Engineer: The target is a bacterial DUF5615 domain-containing protein: MKFLADMGISLRTVSWLRSVGYDVAHLSEQGLQKLPDHEILIKACAEERIILTIDLDFAQLLAVSGDSLPSVILFRLGNENYHLINQCLTVILSQCQEDLEAGAIISVNNETFRVRRLPI

The starting nanobody is: QLQLVESGGGLVQPGGSLRLSCEASGSVSTILLTAWYRQAPGKQRELVAWILSSGVIYYADSVKGRFTISRDNAKNTVYLQMNSLRPEDTAIYYCAAVRTVRGRYAKHWGKGTPVTVSS

The two are predicted to dock like this:
């Protein structure tokens, strides 16, 4: 699986995902800090990447478009501490690989998560 | 109803240059992003570069500074200028487009053009 982290996701999370063997891009490392959300979706589609974000706008854009990809992992933790995000990712990536490859939005709250298959 | 045709591949010596072309026809107004990928024998297909319809460009680290992607809208053609070619650039090069089909994103692939870099 390949990932795209937006500006809301710490580079420490990116480094951790790479250390466990995932292909991860971060918008800041590519000079794309100001890329609008709809172009981030197009980029993720082209690169076959799962989006990691804290931005609710991606879920809304996918709902309006009716698209089945890309998959999005949306963190709604209130405290976006990278340790907590990494713990949640460990569980999600162990349990939800098939959903993420098929197309899903995964919303993470209070160390729990909900899976919604796309399109929504 | 979208077609992508690659051309310009061939045999070249290390340090040489080639220019690849990806000509789009049919539903070209639906294209949001055009990309070049490459696949070496026995390896996974990898991204080389892309250009958004807005003009934003990305290069993979392995080609940055040596390859240039550009677009000629009058010809519906995206180019990949490949300079300072190395043996590790040997691959089949594929053009791909991300586009809308009935309001949904879809990826469409060309047939590929082979590039060989060897002495």
């Amino acid at each position: 699986m390949k990932f795209l982290a937006d500006m809301g996701i710490s580079l420490r999370t990116v480094s951790w995902l790479r250390s466990v063997g995932y292909d991860v891009a971060h918008l800041s490392e590519q000079g794309l800090q100001k890329l609008p959300d709809h172009e981030i979706l197009i980029k993720a589609c082209a690169e076959e990447r799962i989006i990691l974000t804290i931005d609710l706008d991606f879920a809304q854009l996918l709902a309006v478009s009716g698209d089945s990809l890309p998959s999005v992992i949306l963190f709604r933790l209130g405290n976006e501490n990278y340790h907590l995000i990494n713990q949640c990712l460990t569980v999600i990536l162990s349990q939800c690989q098939e959903d993420l490859e098929a197309g899903a939005i995964i919303s993470v709250n209070n160390e729990t998560f909900r899976v919604r298959r796309l399109p929504i | 109803q979208l077609q992508l045709v690659e051309s310009g591949g061939g045999l070249v010596q290390p340090g040489g240059s080639l220019r690849l072309s990806c000509e789009a026809s049919g539903s070209v107004s639906t294209i949001l992003l055009t990309a070049w990928y490459r696949q070496a024998p026995g390896k996974q297909r990898e991204l080389v570069a892309w250009i958004l319809s807005s003009g934003v460009i990305y290069y993979a680290d392995s080609v940055k500074g040596r390859f240039t992607i550009s677009r000629d809208n009058a010809k519906n053609t995206v180019y990949l200028q490949m300079n300072s070619l190395r043996p590790e650039d040997t691959a089949i090069y594929y053009c791909a487009a991300v586009r809308t089909v009935r309001g949904r994103y879809a990826k469409h692939w060309g047939k590929g053009t082979p590039v060989t870099v060897s002495s």

How does it sit?

Analyst: Numbering each chain sequentially, binder Leu32, Leu33, Leu52 and Val98 gather around Ile42 on a target helix. Binder Trp50 lies further along that helix, and CDR3 reaches the target loop carrying Asp67. All structures and effects on binding here are computed, not measured.

Engineer: Binder Trp50 touches target Leu32, Lys43 and Glu47, hydrogen-bonding to the glutamate. Is W50K worth keeping?

Analyst: No, predicted binding falls sharply, and no reliable pose emerges. Lysine probably cannot replace the broad ring.

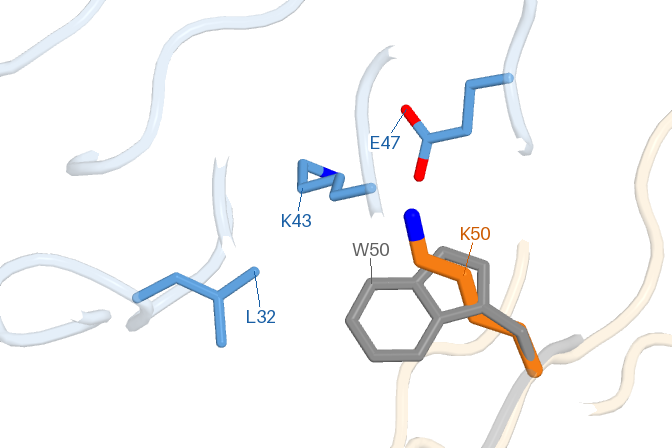
W50K overlaid on the parent's pose, with the old side chain gray, the new orange, and target Leu32, Lys43 and Glu47 blue. Only one of the repeated predictions is pictured each time, with dashes for its possible hydrogen bonds; the description keeps to bonds found in a majority of the models.

Engineer: Binder Tyr105 rests against target Ile42 and Asp67, its backbone hydrogen-bonding to Asp67. Does Y105R bind less well than the parent sequence?

Analyst: No, it is predicted to bind better and carries forward. Arginine keeps those contacts, touches target Cys45 and bonds to Leu69's backbone. Its new salt bridge with Asp67 likely helps.

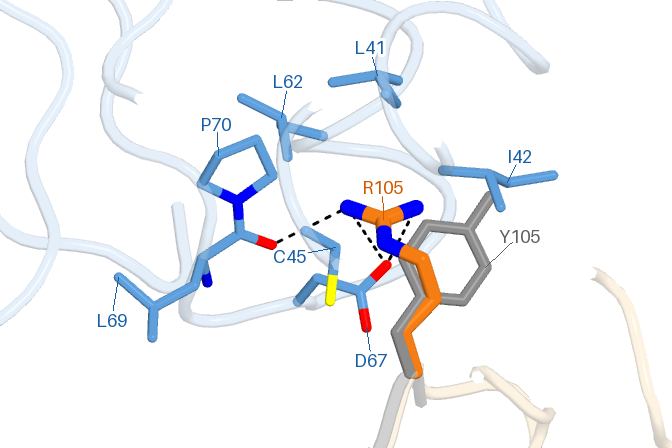
Y105R with target Ile42, Cys45, Asp67 and Leu69.

Engineer: With that arginine bridging to target Asp67, would R105V be preferred?

Analyst: No, the parent sequence binds far better in the model. Valine retains only packing and the backbone bond with Asp67, suggesting that reach and charge matter.

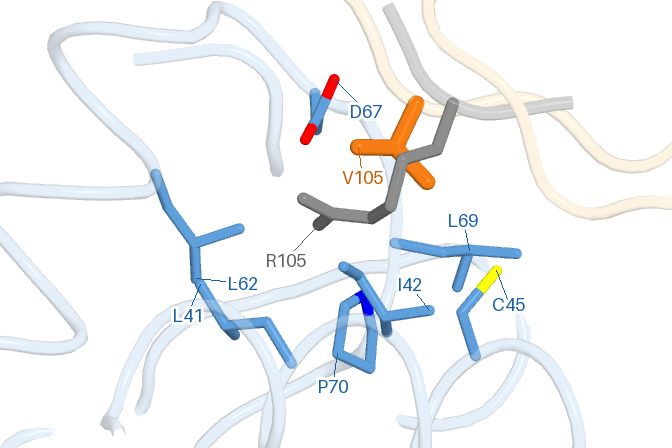
R105V with target Ile42, Cys45 and Asp67.

Engineer: Binder Tyr58 leans on target Gln30. Is Y58H worth adopting?

Analyst: Yes, predicted binding improves, so it joins the parent sequence. Histidine still meets Gln30. Binder Lys107 gains a hydrogen bond to target Cys45's backbone, while binder Arg105 loses its Cys45 contact. These shifts don't clearly explain the gain.

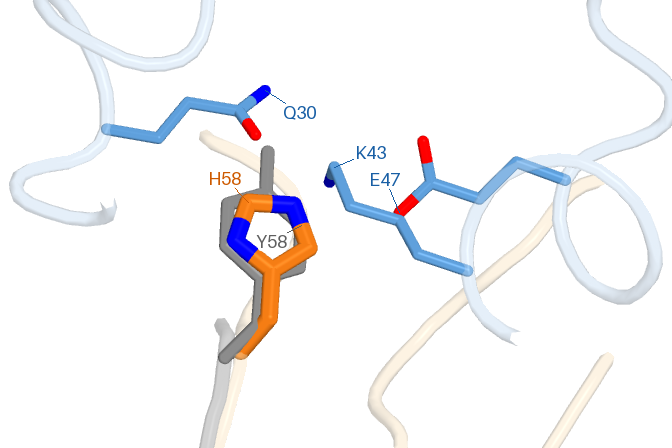
Y58H with target Gln30, Lys43 and Glu47.

Engineer: Binder Val56 contacts target Leu35. Does V56M weaken binding?

Analyst: Yes, greatly, by prediction. Methionine reaches target Leu32 as well as Leu35, but its longer, flexible chain may fit poorly despite the added contact.

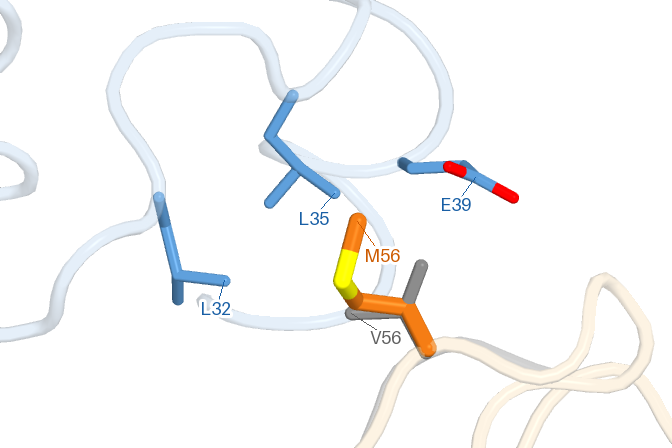
V56M with target Leu32, Leu35 and Glu39.

Engineer: Would V56S be preferable to valine against target Leu35?

Analyst: No, the parent sequence is expected to bind far better. Serine only grazes Leu35, probably giving up useful hydrophobic packing.

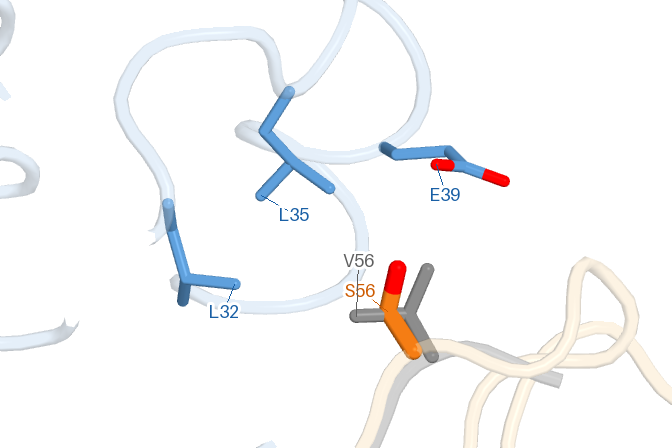
V56S with target Leu32, Leu35 and Glu39.

Engineer: Binder Trp50 now lies against target Leu32 and Lys43 and bonds to Glu47. Is W50Q a substitution to keep?

Analyst: No, computed binding drops steeply, with no dependable pose. Glutamine can donate a hydrogen bond, but presumably lacks the necessary packing surface.

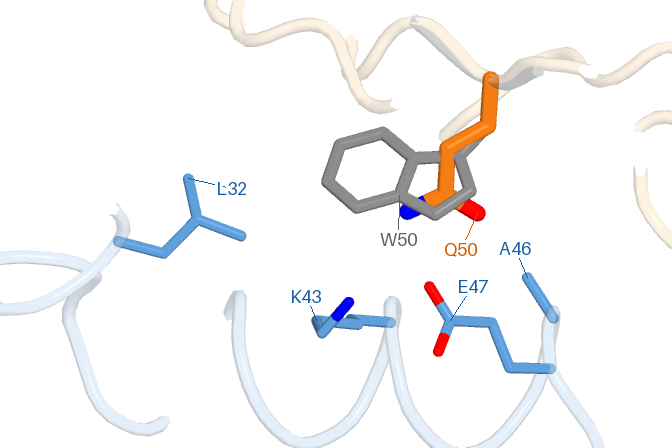
W50Q overlaid on the parent's pose, with target Leu32, Lys43 and Glu47.

Engineer: The binder's own Leu32 touches target Ile42. Does L32M bind less well?

Analyst: Yes, predicted binding is weaker. Methionine still touches Ile42, while binder Arg105 trades its bond to target Leu69 for contact with target Leu41. The cause of the decline is unclear.

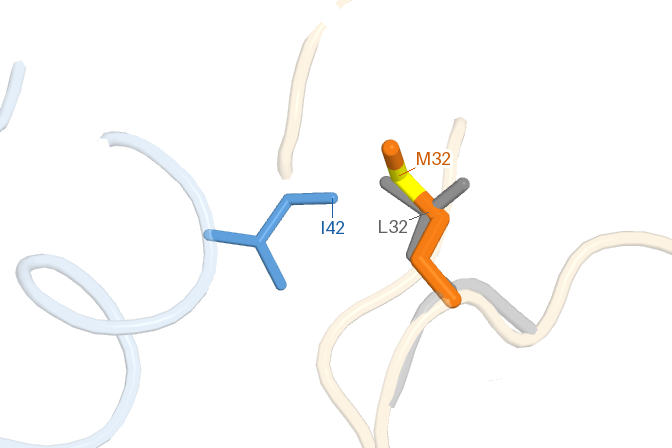
L32M with target Ile42.

Engineer: Binder Leu33 covers target Ile42 and Ala46. Would L33V be preferred?

Analyst: No, the prediction strongly favors the parent sequence. Valine keeps both partners, but binder Val98 loses Ile42, so shortening one side chain may loosen the surrounding cluster.

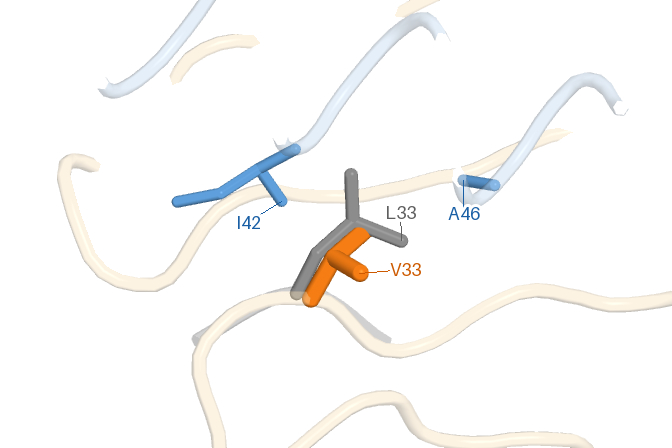
L33V with target Ile42 and Ala46.

Engineer: Binder Gly103 just brushes target Ser65. Is G103Y a step worth taking?

Analyst: No, modelled binding declines. Tyrosine only skims target Ser65 and Asp67, while binder Arg105 and Lys107 lose bonds to the target backbone at Leu69 and Cys45. Although Arg105 gains target Leu41, the ring may unsettle CDR3.

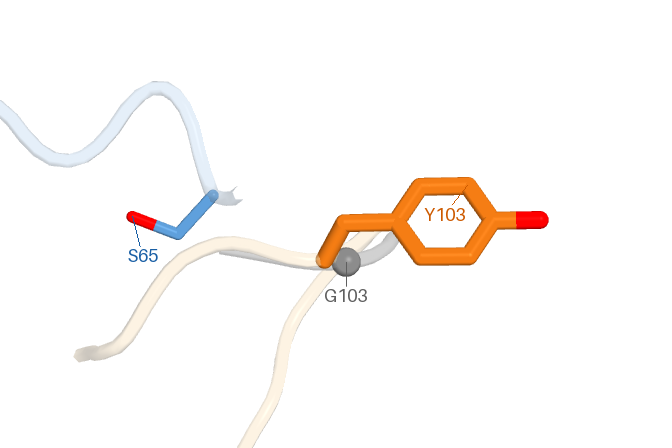
G103Y with target Ser65.

Engineer: Binder Arg105 holds target Asp67 through packing, a backbone bond and a salt bridge, and bonds to target Leu69. Does R105K weaken binding?

Analyst: No, it is predicted to bind better and becomes the parent sequence. Lysine gives up Leu69, keeps the Asp67 interactions and lies against target Leu41, Ile42 and Cys45. Its slimmer chain may combine charge pairing with better hydrophobic packing.

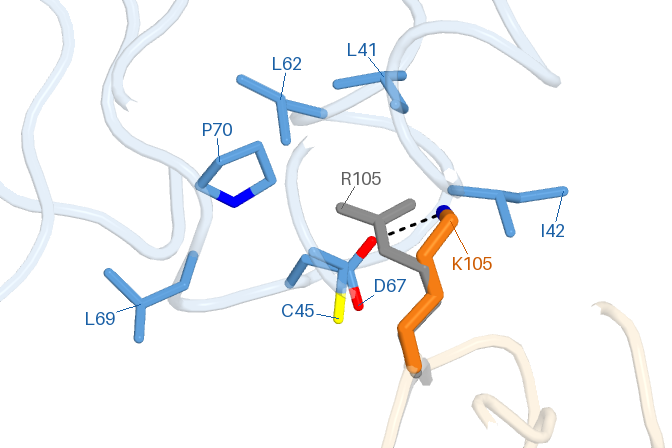
R105K with target Leu41, Ile42, Cys45 and Asp67.

Engineer: Would L33Y be favored over the binder leucine that meets target Ile42 and Ala46?

Analyst: No, the parent sequence has far better predicted binding. The variant cannot be placed with confidence; tyrosine is probably too bulky to sit against the helix here.

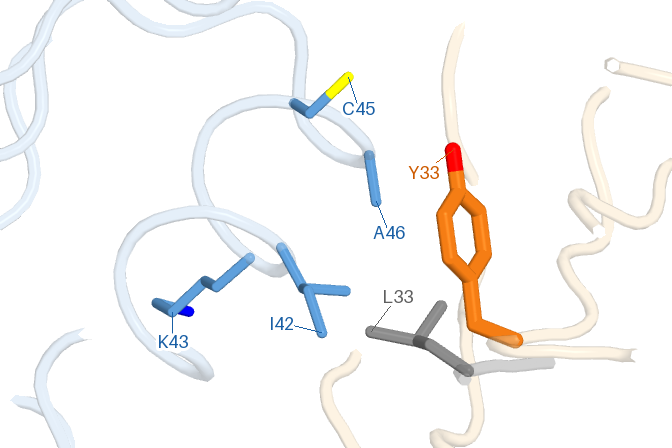
L33Y overlaid on the parent's pose, with target Ile42 and Ala46.

Engineer: Binder Val98 nestles against target Ile42, Cys45 and Ala46. Is V98F worth keeping?

Analyst: No, expected binding falls a long way. Phenylalanine retains those partners, but binder Trp50, Leu52 and Arg104 lose packing against target Leu32, Ile42 and Gly66, respectively. The ring may wedge the surfaces apart.

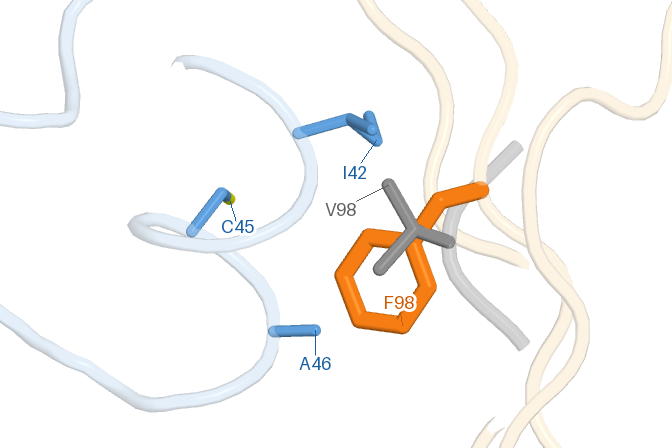
V98F with target Ile42, Cys45 and Ala46.

Engineer: Binder His58 rests on target Gln30. Does H58N bind less well?

Analyst: No, about as well by prediction, and histidine stays. Asparagine lightly contacts target Gln30, Leu32, Lys43 and Glu47, while binder Trp50 gains packing against Glu47. Close contact with Gln30 seems dispensable.

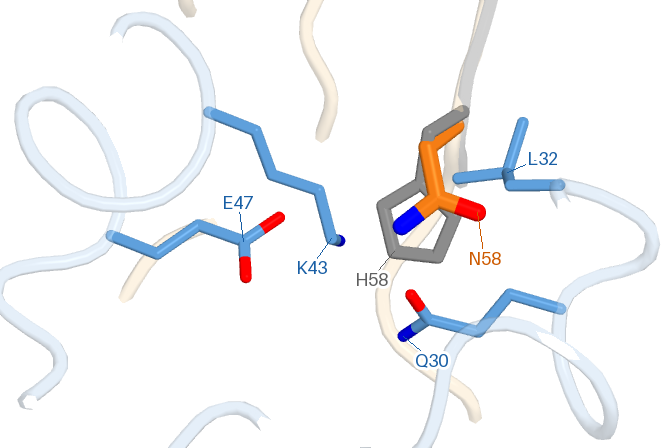
H58N with target Gln30, Leu32, Lys43 and Glu47.

Engineer: Binder Arg104 touches target Gly66 and bonds to its backbone. Would R104F be preferred?

Analyst: No, neither is predicted to bind better, so arginine remains. Phenylalanine lies against target Asp67 and makes a backbone-to-backbone hydrogen bond with Ser65, perhaps an even exchange.

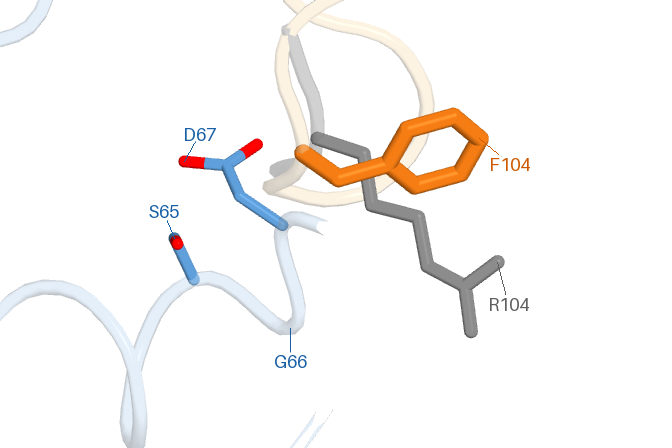
R104F with target Ser65, Gly66 and Asp67.

Engineer: Binder Gly103 now grazes target Ser65 and Asp67. Is G103K worth adopting?

Analyst: Not especially; computed binding barely changes, and glycine stays. Lysine only brushes target Val64, Ser65 and Asp67, and its charge apparently finds no firm partner.

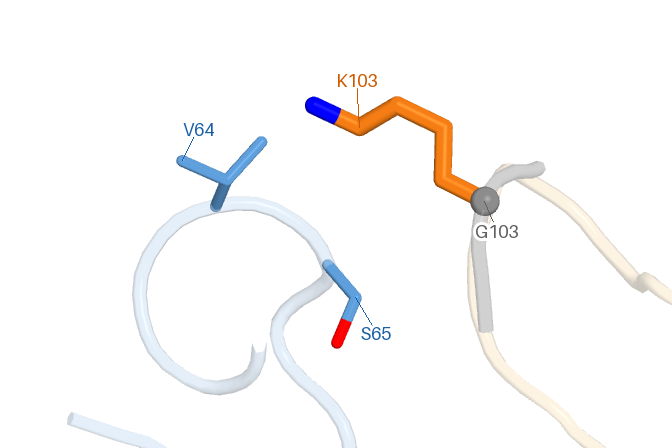
G103K with target Val64 and Ser65.

Engineer: Binder Trp50 still contacts target Leu32 and Lys43 and bonds to Glu47. Does W50F bind less well than the parent sequence?

Analyst: Yes, far less well in the prediction, which offers no trustworthy pose. Phenylalanine is smaller and lacks the indole NH, suggesting that an aromatic ring alone is insufficient.

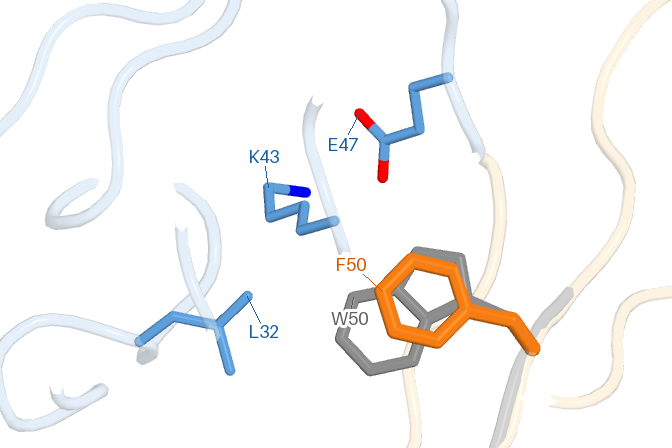
W50F overlaid on the parent's pose, with target Leu32, Lys43 and Glu47.

Engineer: Which variant ranks highest overall?

Analyst: Y58H/Y105K, predicted to bind far better than the start, with a confidently modelled interface: QLQLVESGGGLVQPGGSLRLSCEASGSVSTILLTAWYRQAPGKQRELVAWILSSGVIHYADSVKGRFTISRDNAKNTVYLQMNSLRPEDTAIYYCAAVRTVRGRKAKHWGKGTPVTVSS

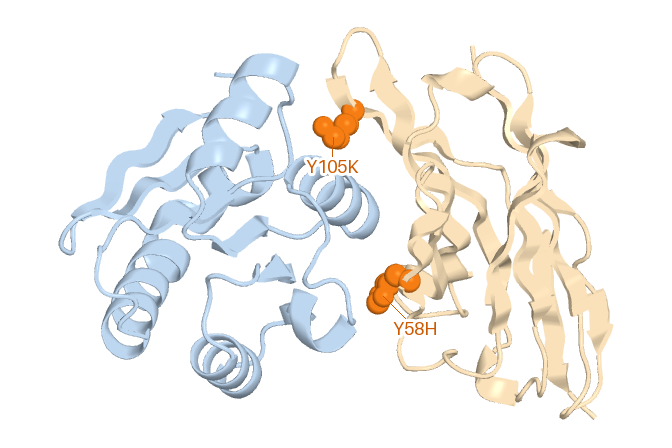
The whole complex, with the target pale blue, the binder pale orange and the Y58H/Y105K side chains as orange spheres.

Engineer: What does this target want from a binder?

Analyst: The predictions favor closely fitted aliphatic side chains on the target helix around Ile42 and Ala46: leucine at binder positions 32 and 33, and valine at 98. They also favor binder Val56 against target Leu35, and binder Trp50, whose broad ring packs while bonding to target Glu47. Binder position 105 does best with a long, positive side chain paired with target Asp67, lysine ahead of arginine.

At binder position 58, histidine outranks tyrosine and asparagine does about as well as histidine. Position 104 tolerates phenylalanine, and 103 tolerates lysine, though tyrosine there costs predicted binding. Binder Tyr37, Leu47, Leu52 and Ser54 also make contacts, but no substitution tests them.

Above all, the predictions argue against replacing binder Trp50, shrinking or enlarging Leu33 or Val56, putting a bulky ring at 98, or leaving a short, uncharged side chain at 105.